# Minibinder variants against a bacterial ADP-ribosyl-(dinitrogen reductase) hydrolase

The target was a bacterial ADP-ribosyl-(dinitrogen reductase) hydrolase, or possibly one domain of it.

Target sequence: MAVYISPAVKKKIEEKHCLTLDEVYEAISGRLAGFLEDIREQHKSDPPTLWFIGSTDFGKLVKIAFIFKDGTMIIRTAYEANHRELAIYKKYA

Starting binder: NFRLAGEDGGDRFLERMMERIREFVDGLRPKIYRLVAANETDDFSEIEAELRKEVRRFVGDDPGLIKLGMVFVKKHMRQIRAELRAQQ

Backbone model:
Amino acid sequence: MAVYISPAVKKKIEEKHCLTLDEVYEAISGRLAGFLEDIREQHKSDPPTLWFIGSTDFGKLVKIAFIFKDGTMIIRTAYEANHRELAIYKKYA
Amino acid sequence: NFRLAGEDGGDRFLERMMERIREFVDGLRPKIYRLVAANETDDFSEIEAELRKEVRRFVGDDPGLIKLGMVFVKKHMRQIRAELRAQQ
């Protein structure tokens, strides 16, 4: 098992979403519940995109979207979860 | 738009892996304590590098898994530093 964040995704997370990579790994470790599948028709993929919300060491709630491929968690994006995403996650995950 | 994933075993596998890493690092706490307690500066980079070698030895050379293990190490380090400062 491995965890992979490409250089392009790393740059986007840091520059566009203003998260440190430490916060991303903290949120992975601090996952609050199970995974949900993104089944929106414009975002369907194979393998499917999954997501969860985790808490960083200082309580920031971060949404992480990823795929599993060949035993690797490949991070697609991460950003601070909004109120709607938190509500969905609490209800269904 | 949403459903619980994990029926194919991916969620359980990740959770087991994270538990194993956390348990390994919890077992390092006595060593983390000794290194932090003996450190006389505000620079913990040498201690982190030593502990990273321990994590790498357990998880292998995967940078992501090493980073995940170091999340747990740094939590212990912060807790221990707070405990020692409360003692003076």

All structures here were computer models of the two proteins together, and all binding outcomes were predicted from them rather than measured.

## The N-terminal strand and its flanking loops

The first variant carried A5G. Binder Ala5, in a loop, made a backbone hydrogen bond with target Phe35 and also rested against that residue. Flag on A5G: a predicted no-op for affinity, so the starting design remained the incumbent, the best so far. Gly5 kept the hydrogen bond and lost the packing, while binder Leu65 picked up target Met1. The alanine methyl probably contributed little.

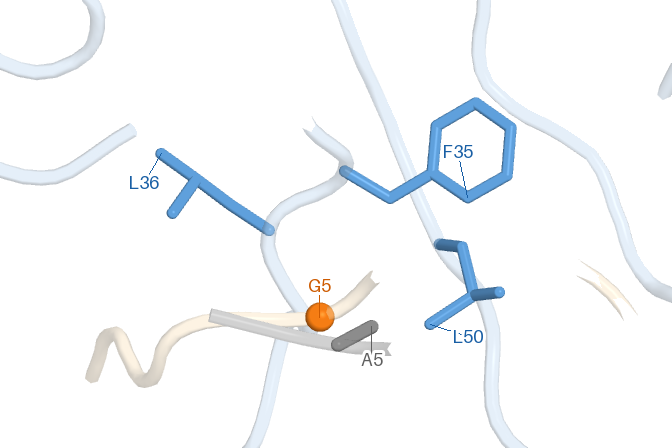
A5G near target Phe35, Leu36 and Leu50, with the old side chain in gray, the new in orange and target residues in blue. In every panel, a dashed line is a polar contact in that particular model; a bond that most other predictions lack is treated as absent in the text.

N1Q lengthened the binder's first residue, whose backbone was hydrogen-bonded to that of target Ile39. Predicted binding, given N1Q, stayed about level. Gln1 preserved the bond and added some packing against Ile39. A main-chain interaction needs no particular side chain, which likely explained the tolerance.

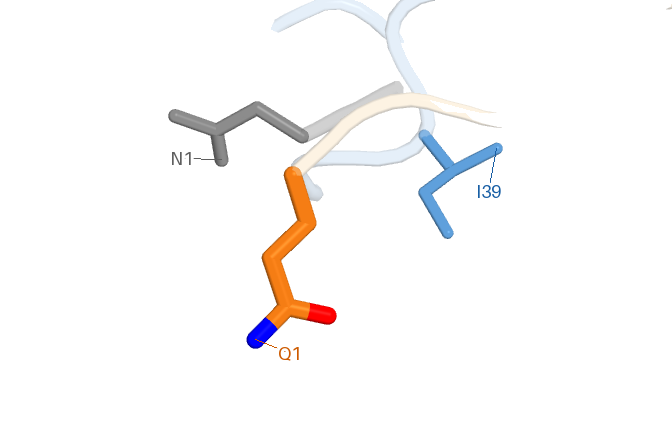
N1Q beside target Ile39.

## Helix 1 and the surface facing it

L14S put a small polar residue into binder helix 1, where Leu14 had lain against target Phe35 and Met73. The way I saw it, L14S was a large loss for predicted binding, and it was dropped. The variant could not be placed reliably on the target, so there were no new contacts to read. My inference was that serine was too short and polar to cover those hydrophobic side chains.

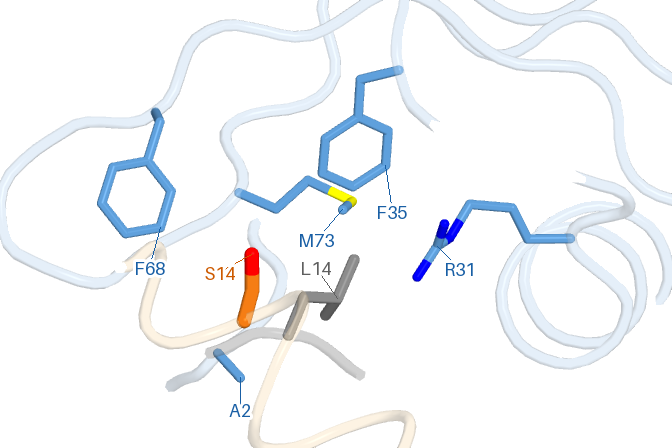
L14S among target Ala2, Arg31, Phe35, Phe68 and Met73.

One turn earlier in the helix, D11L replaced an aspartate that formed a salt bridge with target Arg31 and touched target Phe35. Basically, D11L pushed predicted binding sharply upward, and this variant became the incumbent. Leu11 contacted target Phe35, Leu50 and Phe68. Burying a carboxylate beside such residues means stripping away its water, so leucine probably suited the site much better. The gain came despite losing the salt bridge, along with binder Phe2's contacts with target Trp51 and Ile88 and binder Met18's packing against target Ser29.

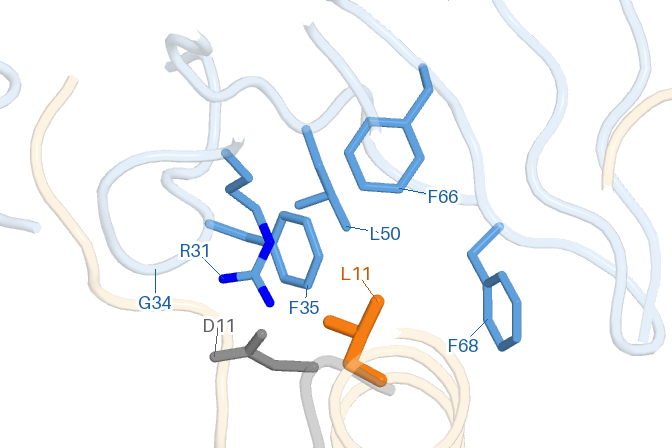
D11L with target Arg31, Phe35, Leu50, Phe66 and Phe68.

Further along helix 1, M18F changed a methionine that now only grazed target Ile28 and Ser29. Set against the incumbent, its predicted binding was judged better, and M18F was carried forward with D11L. Phe18 settled against target Val3 and Ile28, so the larger, stiffer side chain plausibly filled space that methionine had left open. Contacts shifted elsewhere too: binder Phe2 gained target Asp38 and Ile88, and binder Leu4 gained target Gly34, while binder Leu68 and Val71 lost target Ile28 and Tyr25, respectively.

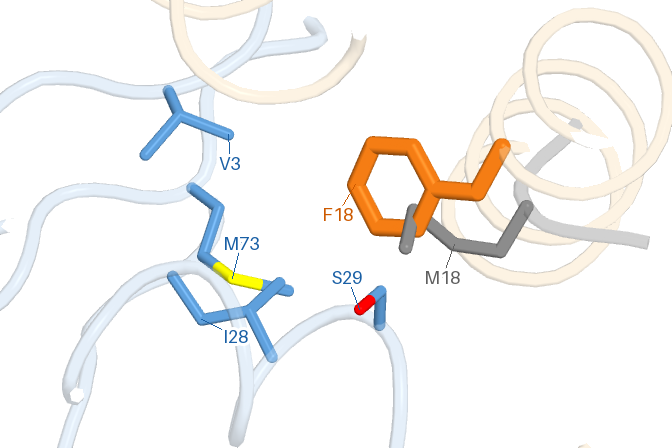
M18F with target Val3, Ile28, Ser29 and Met73.

## Helix 3 and the loop leading into it

D62V altered a binder loop residue that touched target Met1 and hydrogen-bonded to the backbone of target Ala2. All told, the D62V variant was predicted to bind more weakly, and it was set aside. Val62 still touched Met1, but the hydrogen bond was gone, as was binder Lys67's packing against target Leu21 and Asp22. A carboxylate can accept a bond from an exposed backbone NH and valine cannot, so the edit likely removed an anchor on the target's N-terminus.

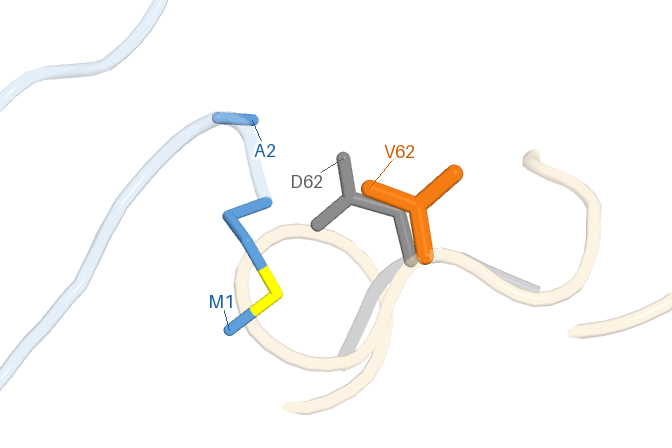
D62V next to target Met1 and Ala2.

K67Y and F72I came together in binder helix 3. Lys67 had lain against target Leu21, Asp22 and Tyr25, with a salt bridge to Asp22, and Phe72 had touched target Ser29. Flag on this pair: a predicted affinity gain, so both edits joined the incumbent.

Tyr67 kept the same neighbors and exchanged the salt bridge for a hydrogen bond to Asp22, while Ile72 still met Ser29. Binder Phe13 and Leu14 also gained contact with target Met1, although binder Leu14 and Asp62 lost interactions with target Ala2. Tyrosine may have helped by offering a broad ring with a polar tip, but neither edit was tested alone, so the credit belonged to the pair.

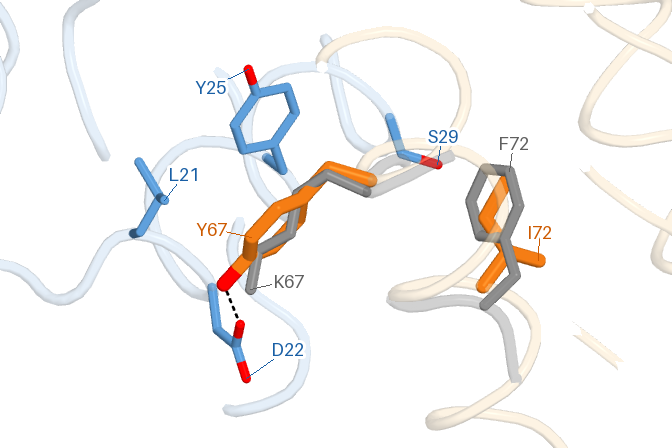
K67Y and F72I with target Leu21, Asp22, Tyr25 and Ser29.

Back in the loop, D62L replaced an aspartate that now rested on target Ala2 and hydrogen-bonded to the backbone of target Val3. Computed binding, given D62L, dropped steeply, and the incumbent stood. The model gave no dependable arrangement for this complex. Leucine, like valine, had no side-chain acceptor to offer the target backbone, which could explain both losses, though not why this one was larger.

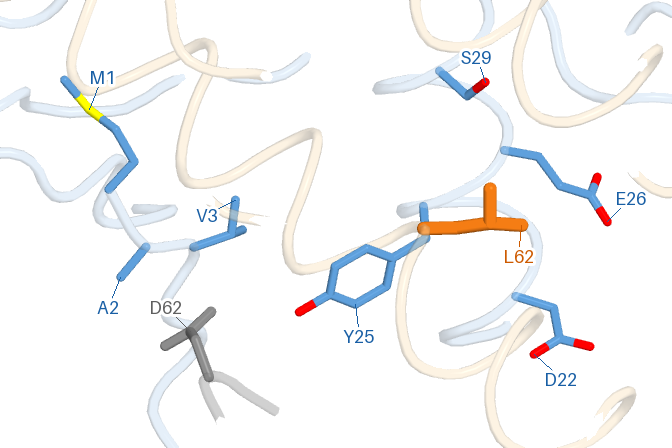
D62L laid onto the earlier design's pose, with target residues including Met1, Ala2 and Val3.

## Around target Ser29, Asp22 and Gly34

R22S shortened a binder helix 1 arginine that hydrogen-bonded to both the backbone and side chain of target Ser29. The way I saw it, R22S was a non-event for predicted binding, and it was not kept. Ser22 made no lasting contact with the target. The arginine's bonds were perhaps worth little more than the bonds to water they replaced.

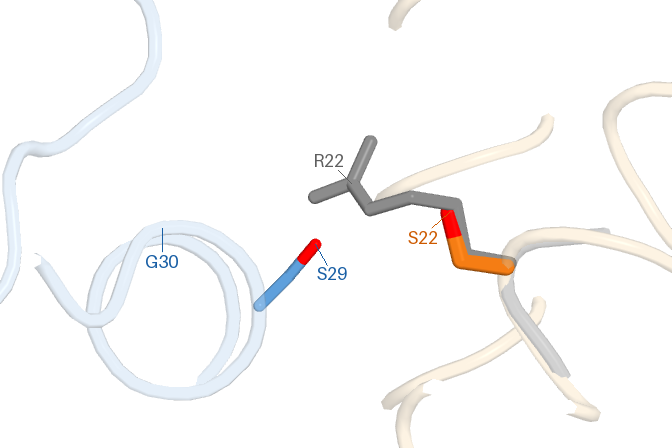
R22S near target Ser29 and Gly30.

Y67W enlarged the binder ring that lay against target Leu21, Asp22 and Tyr25 and donated a hydrogen bond to Asp22. Basically, Y67W pushed modeled binding nowhere much, so tyrosine stayed. Trp67 no longer packed against Asp22 but retained the hydrogen bond and the contacts with Leu21 and Tyr25. Both residues combine an aromatic face with a donor, which probably made them interchangeable.

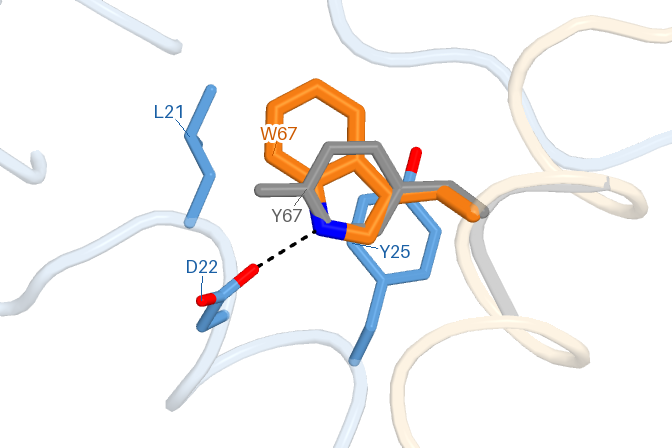
Y67W with target Leu21, Asp22 and Tyr25.

The next variant combined L4W in the binder's strand with I72T in helix 3. Leu4 had touched target Gly34, and Ile72 target Ser29. Compared with the incumbent, its predicted binding was judged roughly equivalent, and neither edit was adopted. Trp4 only brushed target Phe35, Leu36 and Tyr92, Thr72 hardly reached Ser29, and a few contacts elsewhere lapsed. Neither position seemed to bear much load, although opposing effects could have canceled.

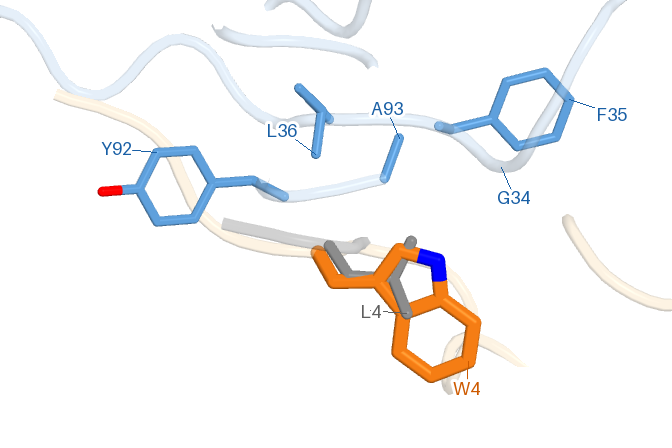
L4W with target Gly34, Phe35, Leu36, Tyr92 and Ala93.

R22H again replaced the binder arginine bonded to target Ser29. All told, the R22H variant was expected to bind about as well as the incumbent, which stayed. His22 leaned on Ser29 and kept the bond to its backbone, while binder Val71 and Lys74 lost their interactions with target Asp22. With arginine, serine and histidine all comparable, position 22 looked permissive.

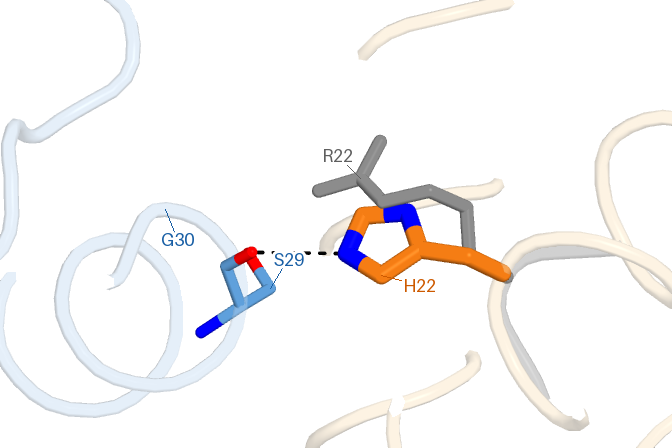
R22H near target Ser29 and Gly30.

Y67H put a smaller ring where binder Tyr67 met target Leu21, Asp22 and Tyr25. Flag on Y67H: little or no predicted change in affinity, and no change of incumbent. Like tryptophan, His67 contacted Leu21 and Tyr25 and hydrogen-bonded to Asp22. Ring size apparently mattered little among side chains able to do both jobs.

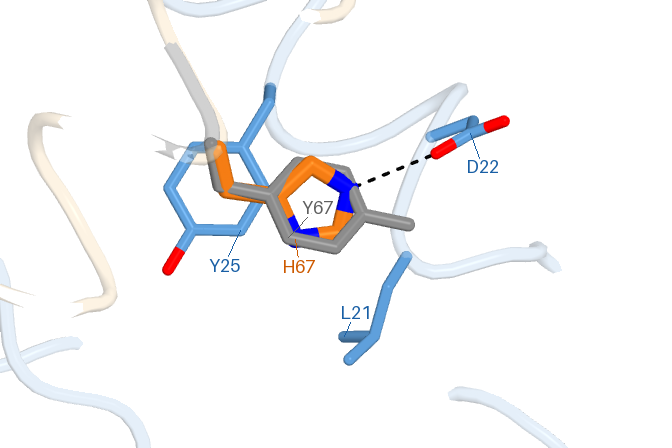
Y67H with target Leu21, Asp22 and Tyr25.

## Near the N-termini of both chains and target Tyr25

L14E in helix 1 was paired with L65N in helix 3. Binder Leu14 by then sat against target Met1, Phe68 and Met73, and binder Leu65 against target Ala2. Predicted binding, given both edits, fell a long way, and the pair was rejected. Glu14 retained only Phe68, and Asn65 scarcely reached Ala2. Other losses included binder Asp62's bond to the backbone of target Val3. A charge on a hydrophobic surface was a likely cause, consistent with the polar L14S edit, but L65N could have shared the blame.

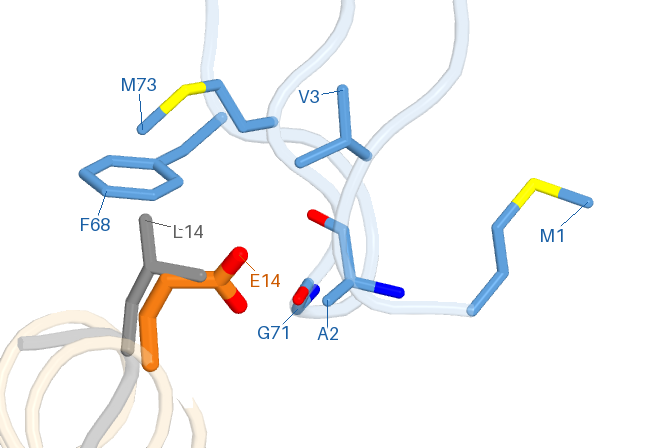
L14E among target Met1, Ala2, Val3, Phe68 and Met73.

N1Q and Y67W were then combined, changing the binder residue that paired with target Ile39 and the ring that contacted target Leu21, Asp22 and Tyr25. As I read it, the combination was a non-event for computed binding, and it was not carried forward. Gln1 kept its backbone bond and touched target Arg40, while Trp67 behaved as before. Two individually neutral edits showed no sign of helping each other.

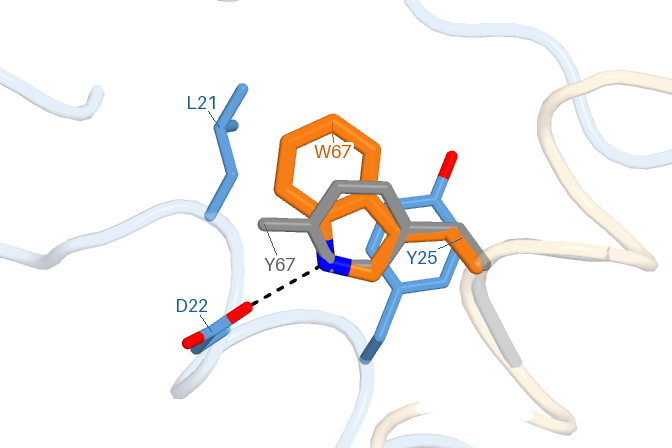
Y67W in the paired variant, beside target Leu21, Asp22 and Tyr25.

G64D added a charged side chain to binder helix 3, where Gly64 had made only glancing contact with target Val3 and Tyr25. Basically, G64D pushed predicted binding far downward, so glycine stayed. Asp64 contacted both residues and even hydrogen-bonded to Tyr25. However, binder Phe13 and Leu14 lost target Met1, binder Leu14 and Met17 gained target Ala2, and binder Asn1 lost its backbone bond with target Ile39. I suspected that glycine allowed a close approach and that making room for aspartate disturbed the wider fit.

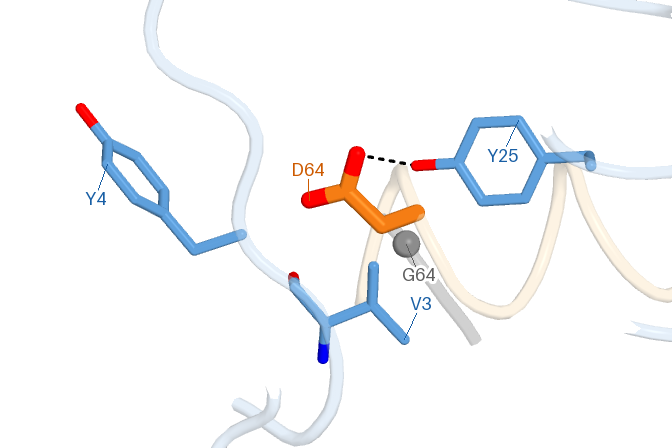
G64D with target Val3, Tyr4 and Tyr25.

N1M swapped the binder's first residue, backbone-bonded to target Ile39, for a hydrophobic one. Weighed against the incumbent, its predicted binding was judged about equal, and asparagine remained. The new methionine kept the bond and added packing against Ile39. As with glutamine, extra contact at a probably mobile chain end seemed to buy little.

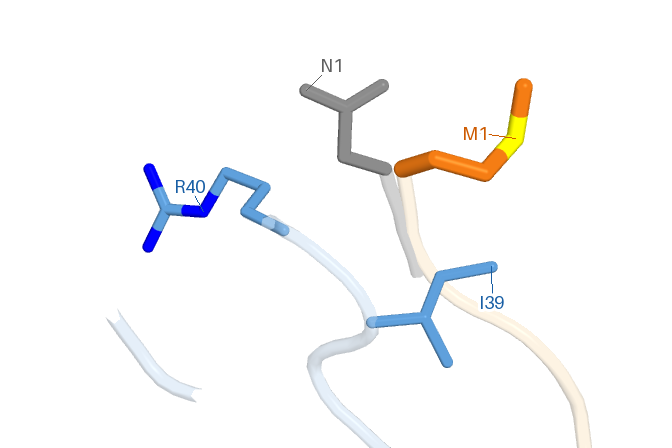
N1M beside target Ile39 and Arg40.

## The interface as a whole

The best design overall carried D11L, M18F, K67Y and F72I. It was predicted to bind far better than the start, and its interface was modeled with confidence.

Final binder: NFRLAGEDGGLRFLERMFERIREFVDGLRPKIYRLVAANETDDFSEIEAELRKEVRRFVGDDPGLIYLGMVIVKKHMRQIRAELRAQQ

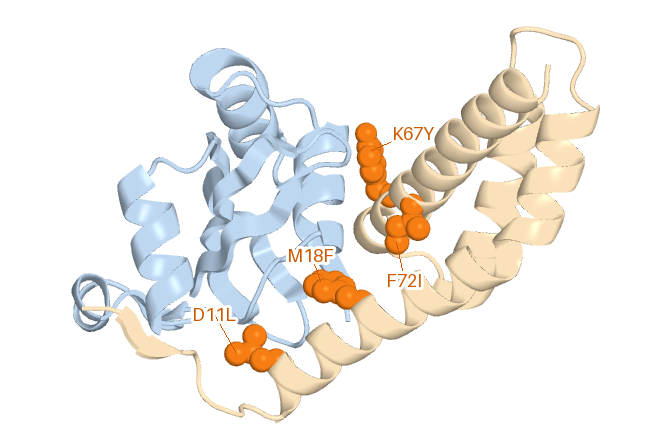
The final complex, with the target in pale blue, the binder in pale orange and side chains that differ from the start as orange spheres.

Above all, the predictions favored a hydrophobic face on binder helix 1: leucines at 11 and 14 and phenylalanine at 18, covering target Val3, Ile28, Phe35, Leu50, Phe66, Phe68 and Met73. They also favored aspartate at binder position 62, bonded to the target's N-terminal backbone, and glycine at 64. At binder position 67, an aromatic residue able to hydrogen-bond to target Asp22 fitted well, with the caveat that tyrosine's gain came together with Ile72.

The binder's N-terminal segment paired with target Phe35, Glu37 and Ile39 through its backbone, and the side chains tried at binder positions 1, 4 and 5 made little difference, as did those at 22. Salt bridges from binder Glu15, Lys74 and Arg78 were present, but those positions were never edited. The predictions argued against polar or charged residues at binder positions 11 and 14, aliphatic replacements for Asp62, and crowding position 64 with a side chain such as aspartate.